Minibinder variants against an Lrp/AsnC family protein

The target is a predicted transcription regulator of the Lrp/AsnC family from Thermococci.

Target sequence: MIEAIVLIVVKPGNEEKVYQEIIKDPRVKEAYRVYGEYDIIIRIEVPSIEELDRFHDEVLRKIKDIELTETLIASSYRR

Starting binder: MNPVLSMVISFAEFLLRVARSAADRREAERILREAEAILRRAPGGVSPKDMRRLERYMKQLFKILRRRRREQQ

Backbone model:
Amino acid sequence: MIEAIVLIVVKPGNEEKVYQEIIKDPRVKEAYRVYGEYDIIIRIEVPSIEELDRFHDEVLRKIKDIELTETLIASSYRR
Amino acid sequence: MNPVLSMVISFAEFLLRVARSAADRREAERILREAEAILRRAPGGVSPKDMRRLERYMKQLFKILRRRRREQQ
Repeated sequence: MIEAIVLIVVKPGNEEKVYQEIIKDPRVKEAYRVYGEYDIIIRIEVPSIEELDRFHDEVLRKIKDIELTETLIASSYRR
Repeated sequence: MNPVLSMVISFAEFLLRVARSAADRREAERILREAEAILRRAPGGVSPKDMRRLERYMKQLFKILRRRRREQQ
């Protein structure tokens, strides 16, 4: 299981709408509206790097009001 | 729990698992301790003063994360 944090910038005024869409996906374990350089932070858990790429393609890329994403992968996540 | 407080705690814990420098680990650990102290003082509500502290802590955690992300590249 791979853990990642994704930092998300959203078109102004669409933050809640995007937040509600993102939390529908079960791979998203935590999600927060934040202040500062980013609008939303999510923590996701996926079984593989391939599934992380699918999450980006299936969820994040399809949300047109997202302007930018940045991902940090935890290389030593342990249970 | 206040959502900003929750995020600071979770984010600091994540960074403790991934930070590579001793300075970054110490900074994340300090922030975690401070956020946990805020939780103990006001588990249902966060004062405006503590809210400004949490916002500052988020900025500091973002700097650590960006340094770590650059190291991953």

Every structure and binding outcome here comes from computational prediction, and none is measured.

1. Val4Leu lengthens a side chain in the binder's first helix. The starting design has no reliable docked position, so Val4 has no assignable contacts. For this variant, we'd expect binding on par with the start. It doesn't settle on the target either, and the start remains the current lead.

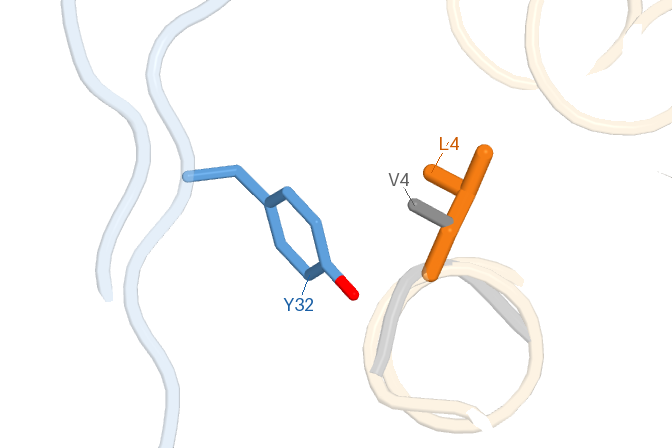
Val4Leu near target Tyr32, with the old binder laid onto the new pose (old side chain gray, new one orange, target residues blue). The close-ups each come from a single predicted structure, whose polar contacts are dashed; the description keeps to bonds found in a majority of the models.

2. Val4Ile/Phe62Ser pairs a conservative swap in helix 1 with removal of an aromatic ring in helix 3, neither at a position with defined partners. When it comes to predicted binding, things stay where they were. The placement remains uncertain, and neither mutation is kept.

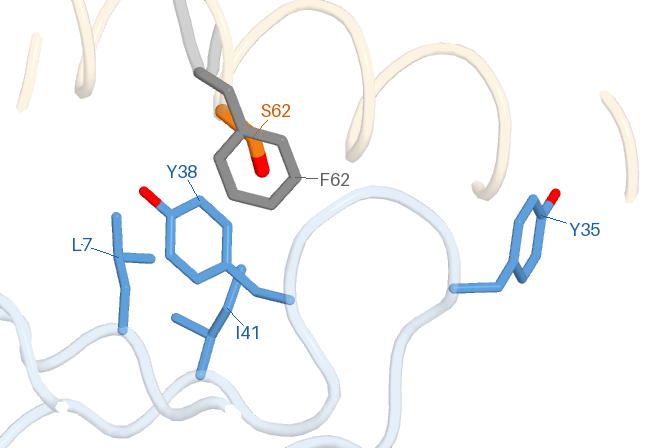
Phe62Ser with target Leu7, Tyr35, Tyr38 and Ile41.

3. Pro3Leu/Leu65Gln changes two more residues in helices 1 and 3 whose contacts are unknown. With this pair, modelled binding comes out weaker than for the current lead. Making position 65 polar may cost useful hydrophobic surface, but there is no trustworthy complex to check that against.

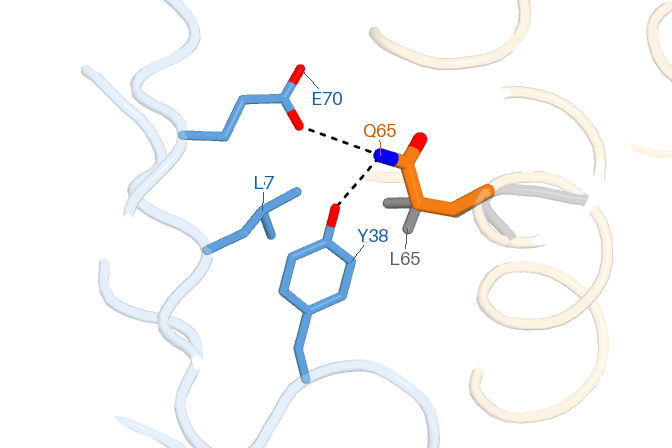
Leu65Gln with target Leu7, Tyr38 and Glu70, the old binder laid onto the new pose.

4. Phe11Ile/Phe62Ile replaces a ring in helix 1 and another in helix 3, both without established partners. It yields a binder predicted to grip the target far more firmly, and becomes the current lead. The binder now docks convincingly, with Ile11 against target Ile41 and Ile62 against target Val34 and Tyr38. Smaller branched side chains probably fit where the rings were too bulky, though the credit can't be split between the two.

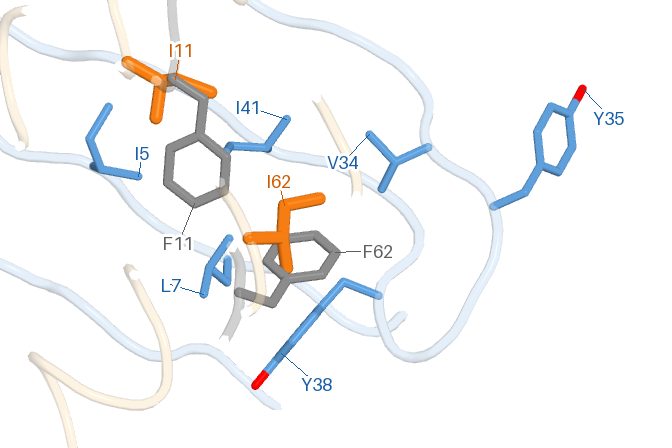
Phe11Ile/Phe62Ile with target Ile5, Leu7, Val34, Tyr35, Tyr38 and Ile41.

5. Ile62Lys/Leu65Tyr alters helix 3, where Ile62 meets target Val34 and Tyr38 and Leu65 covers target Ile5 and Leu7. For this variant, we'd expect far weaker binding than the current lead's. The defined docking is lost. A charge in a hydrophobic patch, an oversized ring beside it, or both could be responsible.

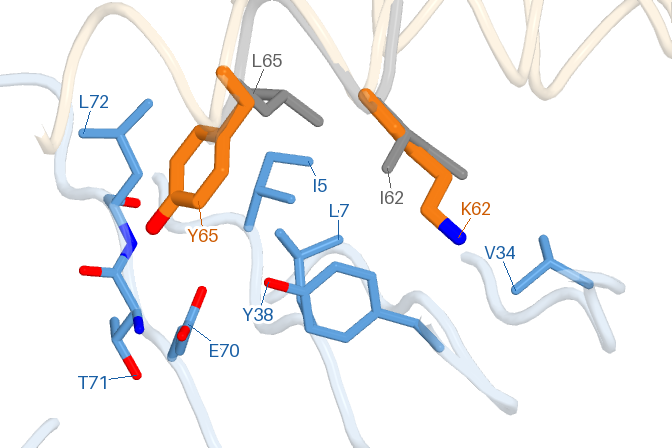
Ile62Lys/Leu65Tyr laid onto the earlier design's pose, near target Ile5, Leu7, Val34 and Tyr38.

6. Phe14His/Val18Phe moves to helix 1. Phe14 spans two target strands, touching Glu3, Ala4, Ile5, Leu72, Ile73 and Ala74, while Val18 rests on target Ala74. Here, predicted binding gets much worse, with no dependable placement. Histidine may be too polar for that surface, and phenylalanine too large for position 18.

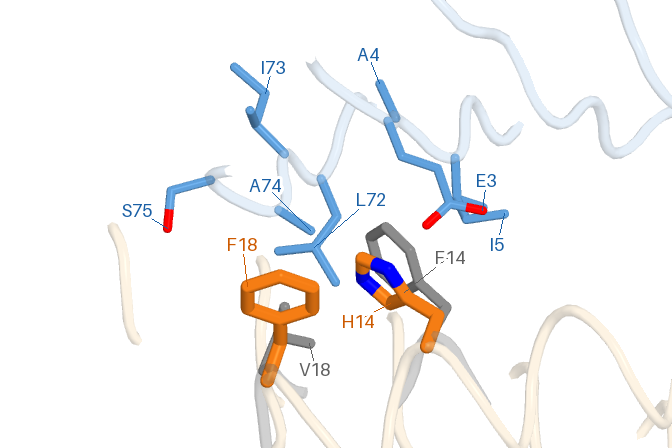
Phe14His/Val18Phe laid onto the earlier design's pose, near target Glu3 to Ile5 and Leu72 to Ser75.

7. Gly44Tyr sits in a binder loop that makes no lasting contact with the target. With this mutation, computed binding comes out weaker than for the current lead. The tyrosine finds no steady partner either, so contacts don't explain the result. Possibly the loop needs glycine's backbone freedom.

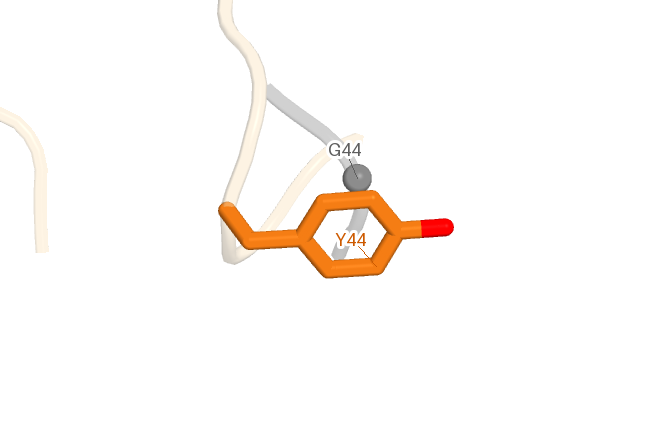
Gly44Tyr, with the old binder laid onto the new pose and no target residue near enough to draw.

8. Glu55Phe replaces a helix 3 residue that hydrogen-bonds to target Tyr32. It yields a binder expected to hold on far less firmly than the current lead. Phe55 has no consistent partner, and binder Val4 loses target Tyr32. Binder Ser6 loses its hydrogen bond to target Glu30, and Met7 its packing there. Meanwhile, binder Met7 and Met58 pick up target Val34, and Ile62 reaches target Ile41. This suggests that the interface shifts when the glutamate is replaced by a ring.

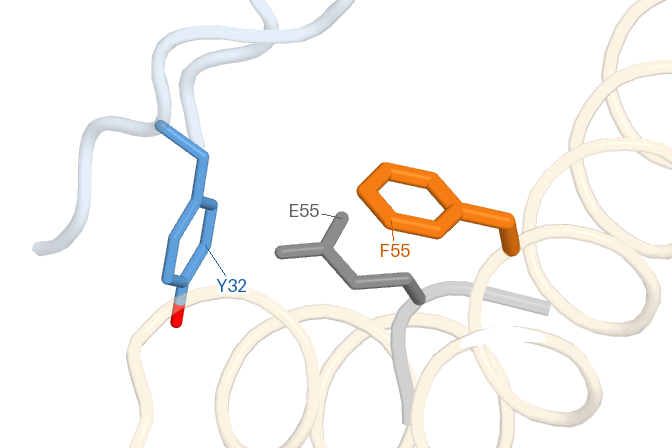
Glu55Phe with target Tyr32.

9. Ile11Val/Ile62Trp trims the side chain on target Ile41 and enlarges the one on target Val34 and Tyr38. For this variant, we'd expect binding far weaker than the current lead's. No clear binding mode survives. That fits the idea that position 62 has little room for rings, although the shorter Val11 may contribute.

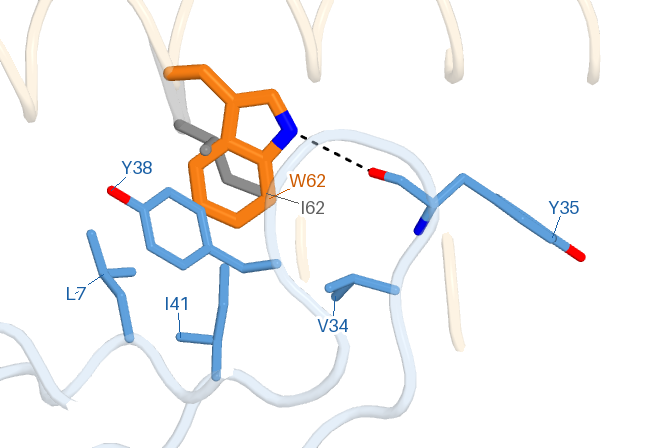
Ile62Trp with target Leu7, Val34, Tyr35, Tyr38 and Ile41.

10. Leu65Ile/Arg69Met changes helix 3, where Leu65 lies on target Ile5 and Leu7 and Arg69 hydrogen-bonds to the backbone of target Thr71. Predicted binding gets better, making this the current lead. Ile65 keeps both partners and adds target Leu72, Met69 lies across target Leu7, Glu70, Thr71 and Leu72, and binder Ile62 gains target Leu7. The pair's broader packing seems to outweigh the lost hydrogen bond.

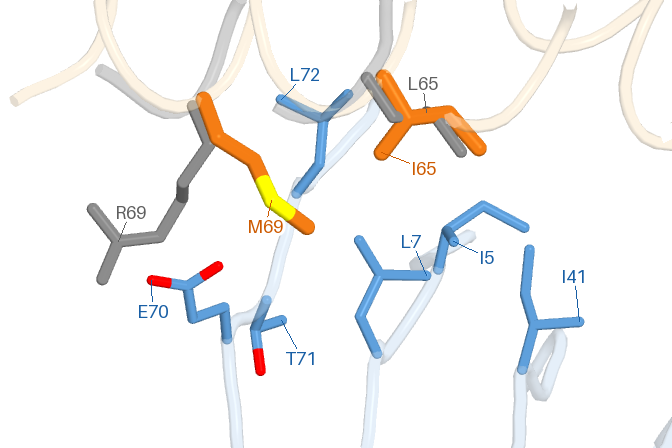
Leu65Ile/Arg69Met with target Ile5, Leu7, Ile41 and Glu70 to Leu72.

11. Phe14Gly removes the ring covering target Glu3, Ala4, Ile5, Leu72 and Ala74. With it, modelled binding comes out far weaker than for the current lead, and the docking becomes uncertain. This single mutation points to Phe14 as an anchor, though glycine may also loosen the helix.

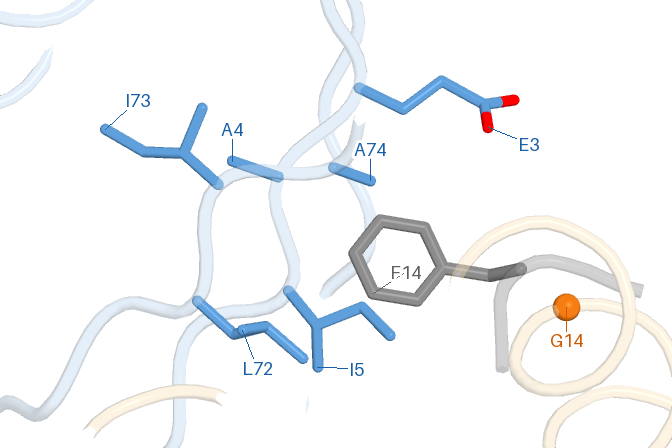
Phe14Gly with target Glu3 to Ile5 and Leu72 to Ala74.

12. Phe14Tyr adds a hydroxyl to that same ring over the target's strands. It yields a binder predicted to grip far less firmly than the current lead, again without a settled position. The site probably has neither room nor a hydrogen-bond partner for a buried polar group.

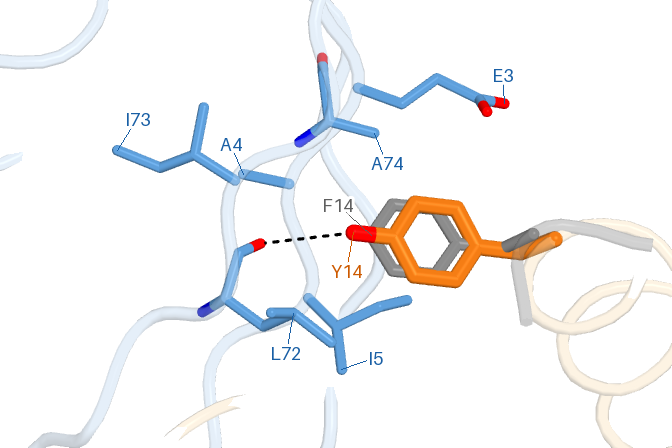
Phe14Tyr with target Glu3 to Ile5 and Leu72 to Ala74.

13. Arg68Val replaces a long, charged helix 3 side chain that leans on target Leu72. For this variant, we'd expect stronger binding, and it becomes the current lead. Val68 touches the same leucine, while binder Ile65 loses target Ile5, so contacts alone don't account for the gain. A compact nonpolar group may simply be a better neighbour for leucine.

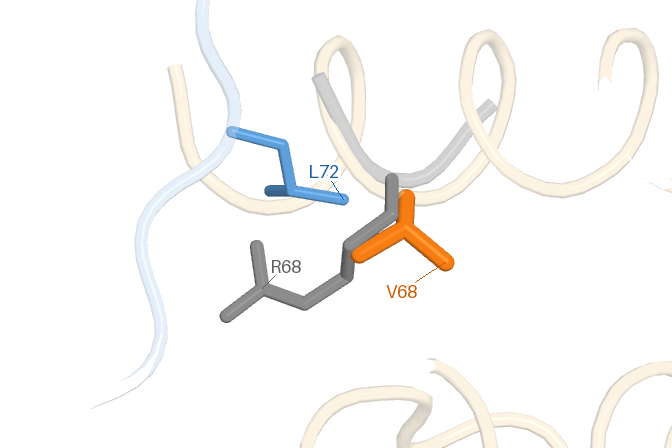
Arg68Val with target Leu72.

14. Glu55Val changes a residue that only grazes target Tyr32 in the current lead. When it comes to this mutation, computed binding gets worse. Valine brushes the tyrosine just as lightly, so the contacts say little. Together with Glu55Phe, the result suggests a preference for a polar or acidic side chain here.

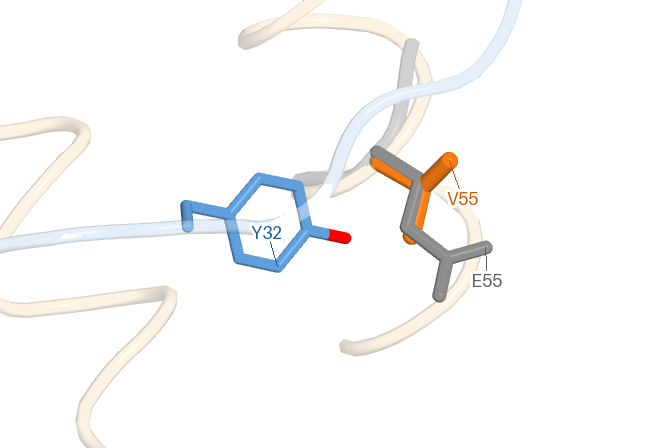
Glu55Val with target Tyr32.

15. Val4Leu/Ile65Leu changes the helix 1 residue on target Tyr32 and restores leucine where Ile65 touches target Leu7. With both, predicted binding comes out stronger, and this becomes the current lead. Leu4 stays on target Tyr32, and Leu65 sits on target Ile5. Binder Glu55 regains its hydrogen bond to that tyrosine, while binder Met58 loses contact with it. A better fit around the tyrosine is plausible, but neither mutation is isolated here, and Val4Leu alone was neutral in the poorly docked start.

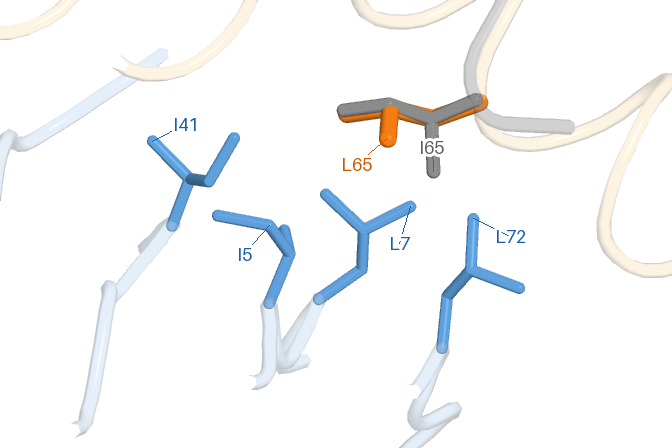
Ile65Leu with target Ile5, Leu7, Ile41 and Leu72.

16. Ile62Val/Arg66Glu alters helix 3. Ile62 contacts target Leu7, Val34 and Tyr38, while Arg66 forms a salt bridge with target Glu37 and both hydrogen-bonds to and rests against target Tyr38. The pair yields a binder expected to grip less firmly than the current lead. Val62 only skims target Tyr38 and Ile41, and Glu66 stays on Tyr38 but brings its negative charge near Glu37. Binder Glu55 also loses its hydrogen bond, and Met58 its contact with target Ile41. Repulsion and looser packing probably both contribute.

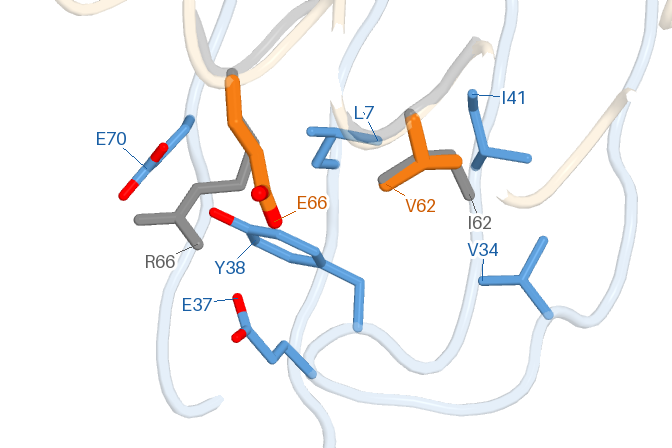
Ile62Val/Arg66Glu with target Leu7, Val34, Glu37, Tyr38 and Ile41.

17. Met7His/Met69Thr replaces two methionines. Met7, in helix 1, touches target Glu30, Ala31, Ile41 and Ile42 and makes a backbone hydrogen bond to Glu30, while Met69 covers target Leu7 and Glu70 to Leu72. For this variant, we'd expect far weaker binding than the current lead's. His7 meets only target Tyr32, and Thr69 hardly reaches the old partners. Binder Gln72 gains a hydrogen bond to the backbone of target Ile73, but binder Leu4, Ser6 and Ile11 lose their contacts. The more polar replacements likely can't fill the spaces that flexible methionines do.

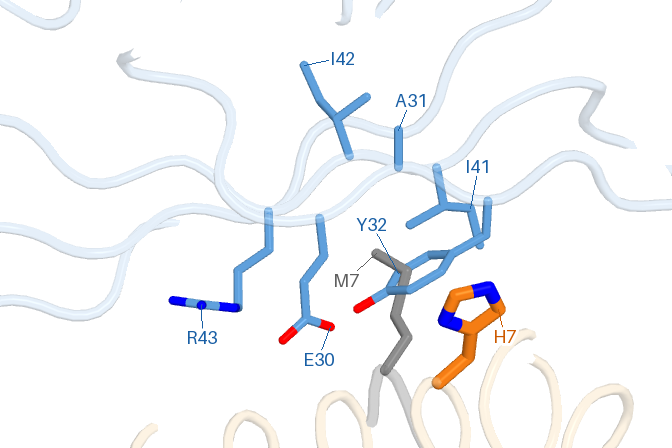
Met7His with target Glu30 to Tyr32 and Ile41 to Arg43.

18. Met69Ile/Gln72Glu changes the methionine over target Leu7 and Glu70 to Leu72, plus a glutamine at the end of helix 3 that just brushes target Leu72. Predicted binding stays about where it was, so the current lead stands. Ile69 retains target Glu70 and Leu72, binder Glu72 remains marginal, and binder Val18 gains target Leu72. Isoleucine apparently preserves enough hydrophobic cover.

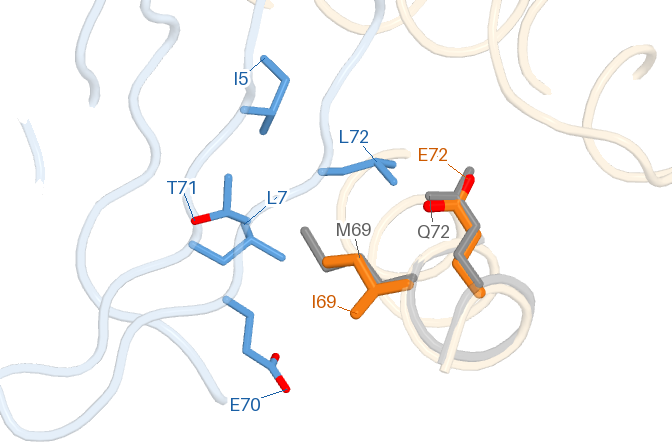
Met69Ile/Gln72Glu with target Ile5, Leu7 and Glu70 to Leu72.

The best design overall is variant 15, which carries Val4Leu/Phe11Ile/Phe62Ile/Arg68Val/Arg69Met relative to the start. Its interface is modelled with confidence, and its predicted binding is far stronger than the start's.

Final binder: MNPLLSMVISIAEFLLRVARSAADRREAERILREAEAILRRAPGGVSPKDMRRLERYMKQLIKILRRVMREQQ

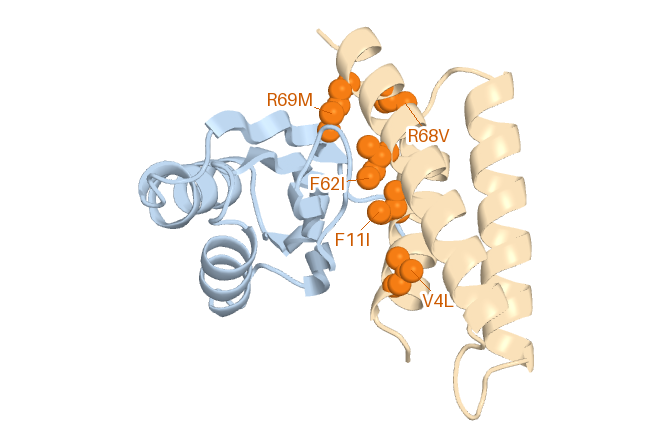
The final complex, with the target pale blue, the binder pale orange and side chains that differ from the start as orange spheres.

The predictions favor two helices laying closely sized hydrophobic side chains across the target's strands. Helix 1 wants phenylalanine at 14, over target Ile5 and Leu72 to Ala74, supported by Val18. The best design also places Met7 and Ile11 on target Ile41, and Leu4 on target Tyr32. Helix 3 does best with isoleucine at 62 against target Leu7, Val34 and Tyr38, leucine at 65 on target Ile5, and valine at 68 plus methionine or isoleucine at 69 around target Leu72.

Polar contacts frame that core. Binder Ser6 and Ser10 hydrogen-bond to target Glu30, and Glu55 to target Tyr32, while binder Arg17 and Arg66 pair with target Glu3 and Glu37, respectively.

The predictions argue against removing or hydroxylating the binder's Phe14 ring, making position 55 hydrophobic, and putting tyrosine in place of loop Gly44. Less certainly, since these were changed in pairs, they disfavor rings or charge at 62, polar replacements at 7, 65 and 69, and an acid at 66 facing target Glu37.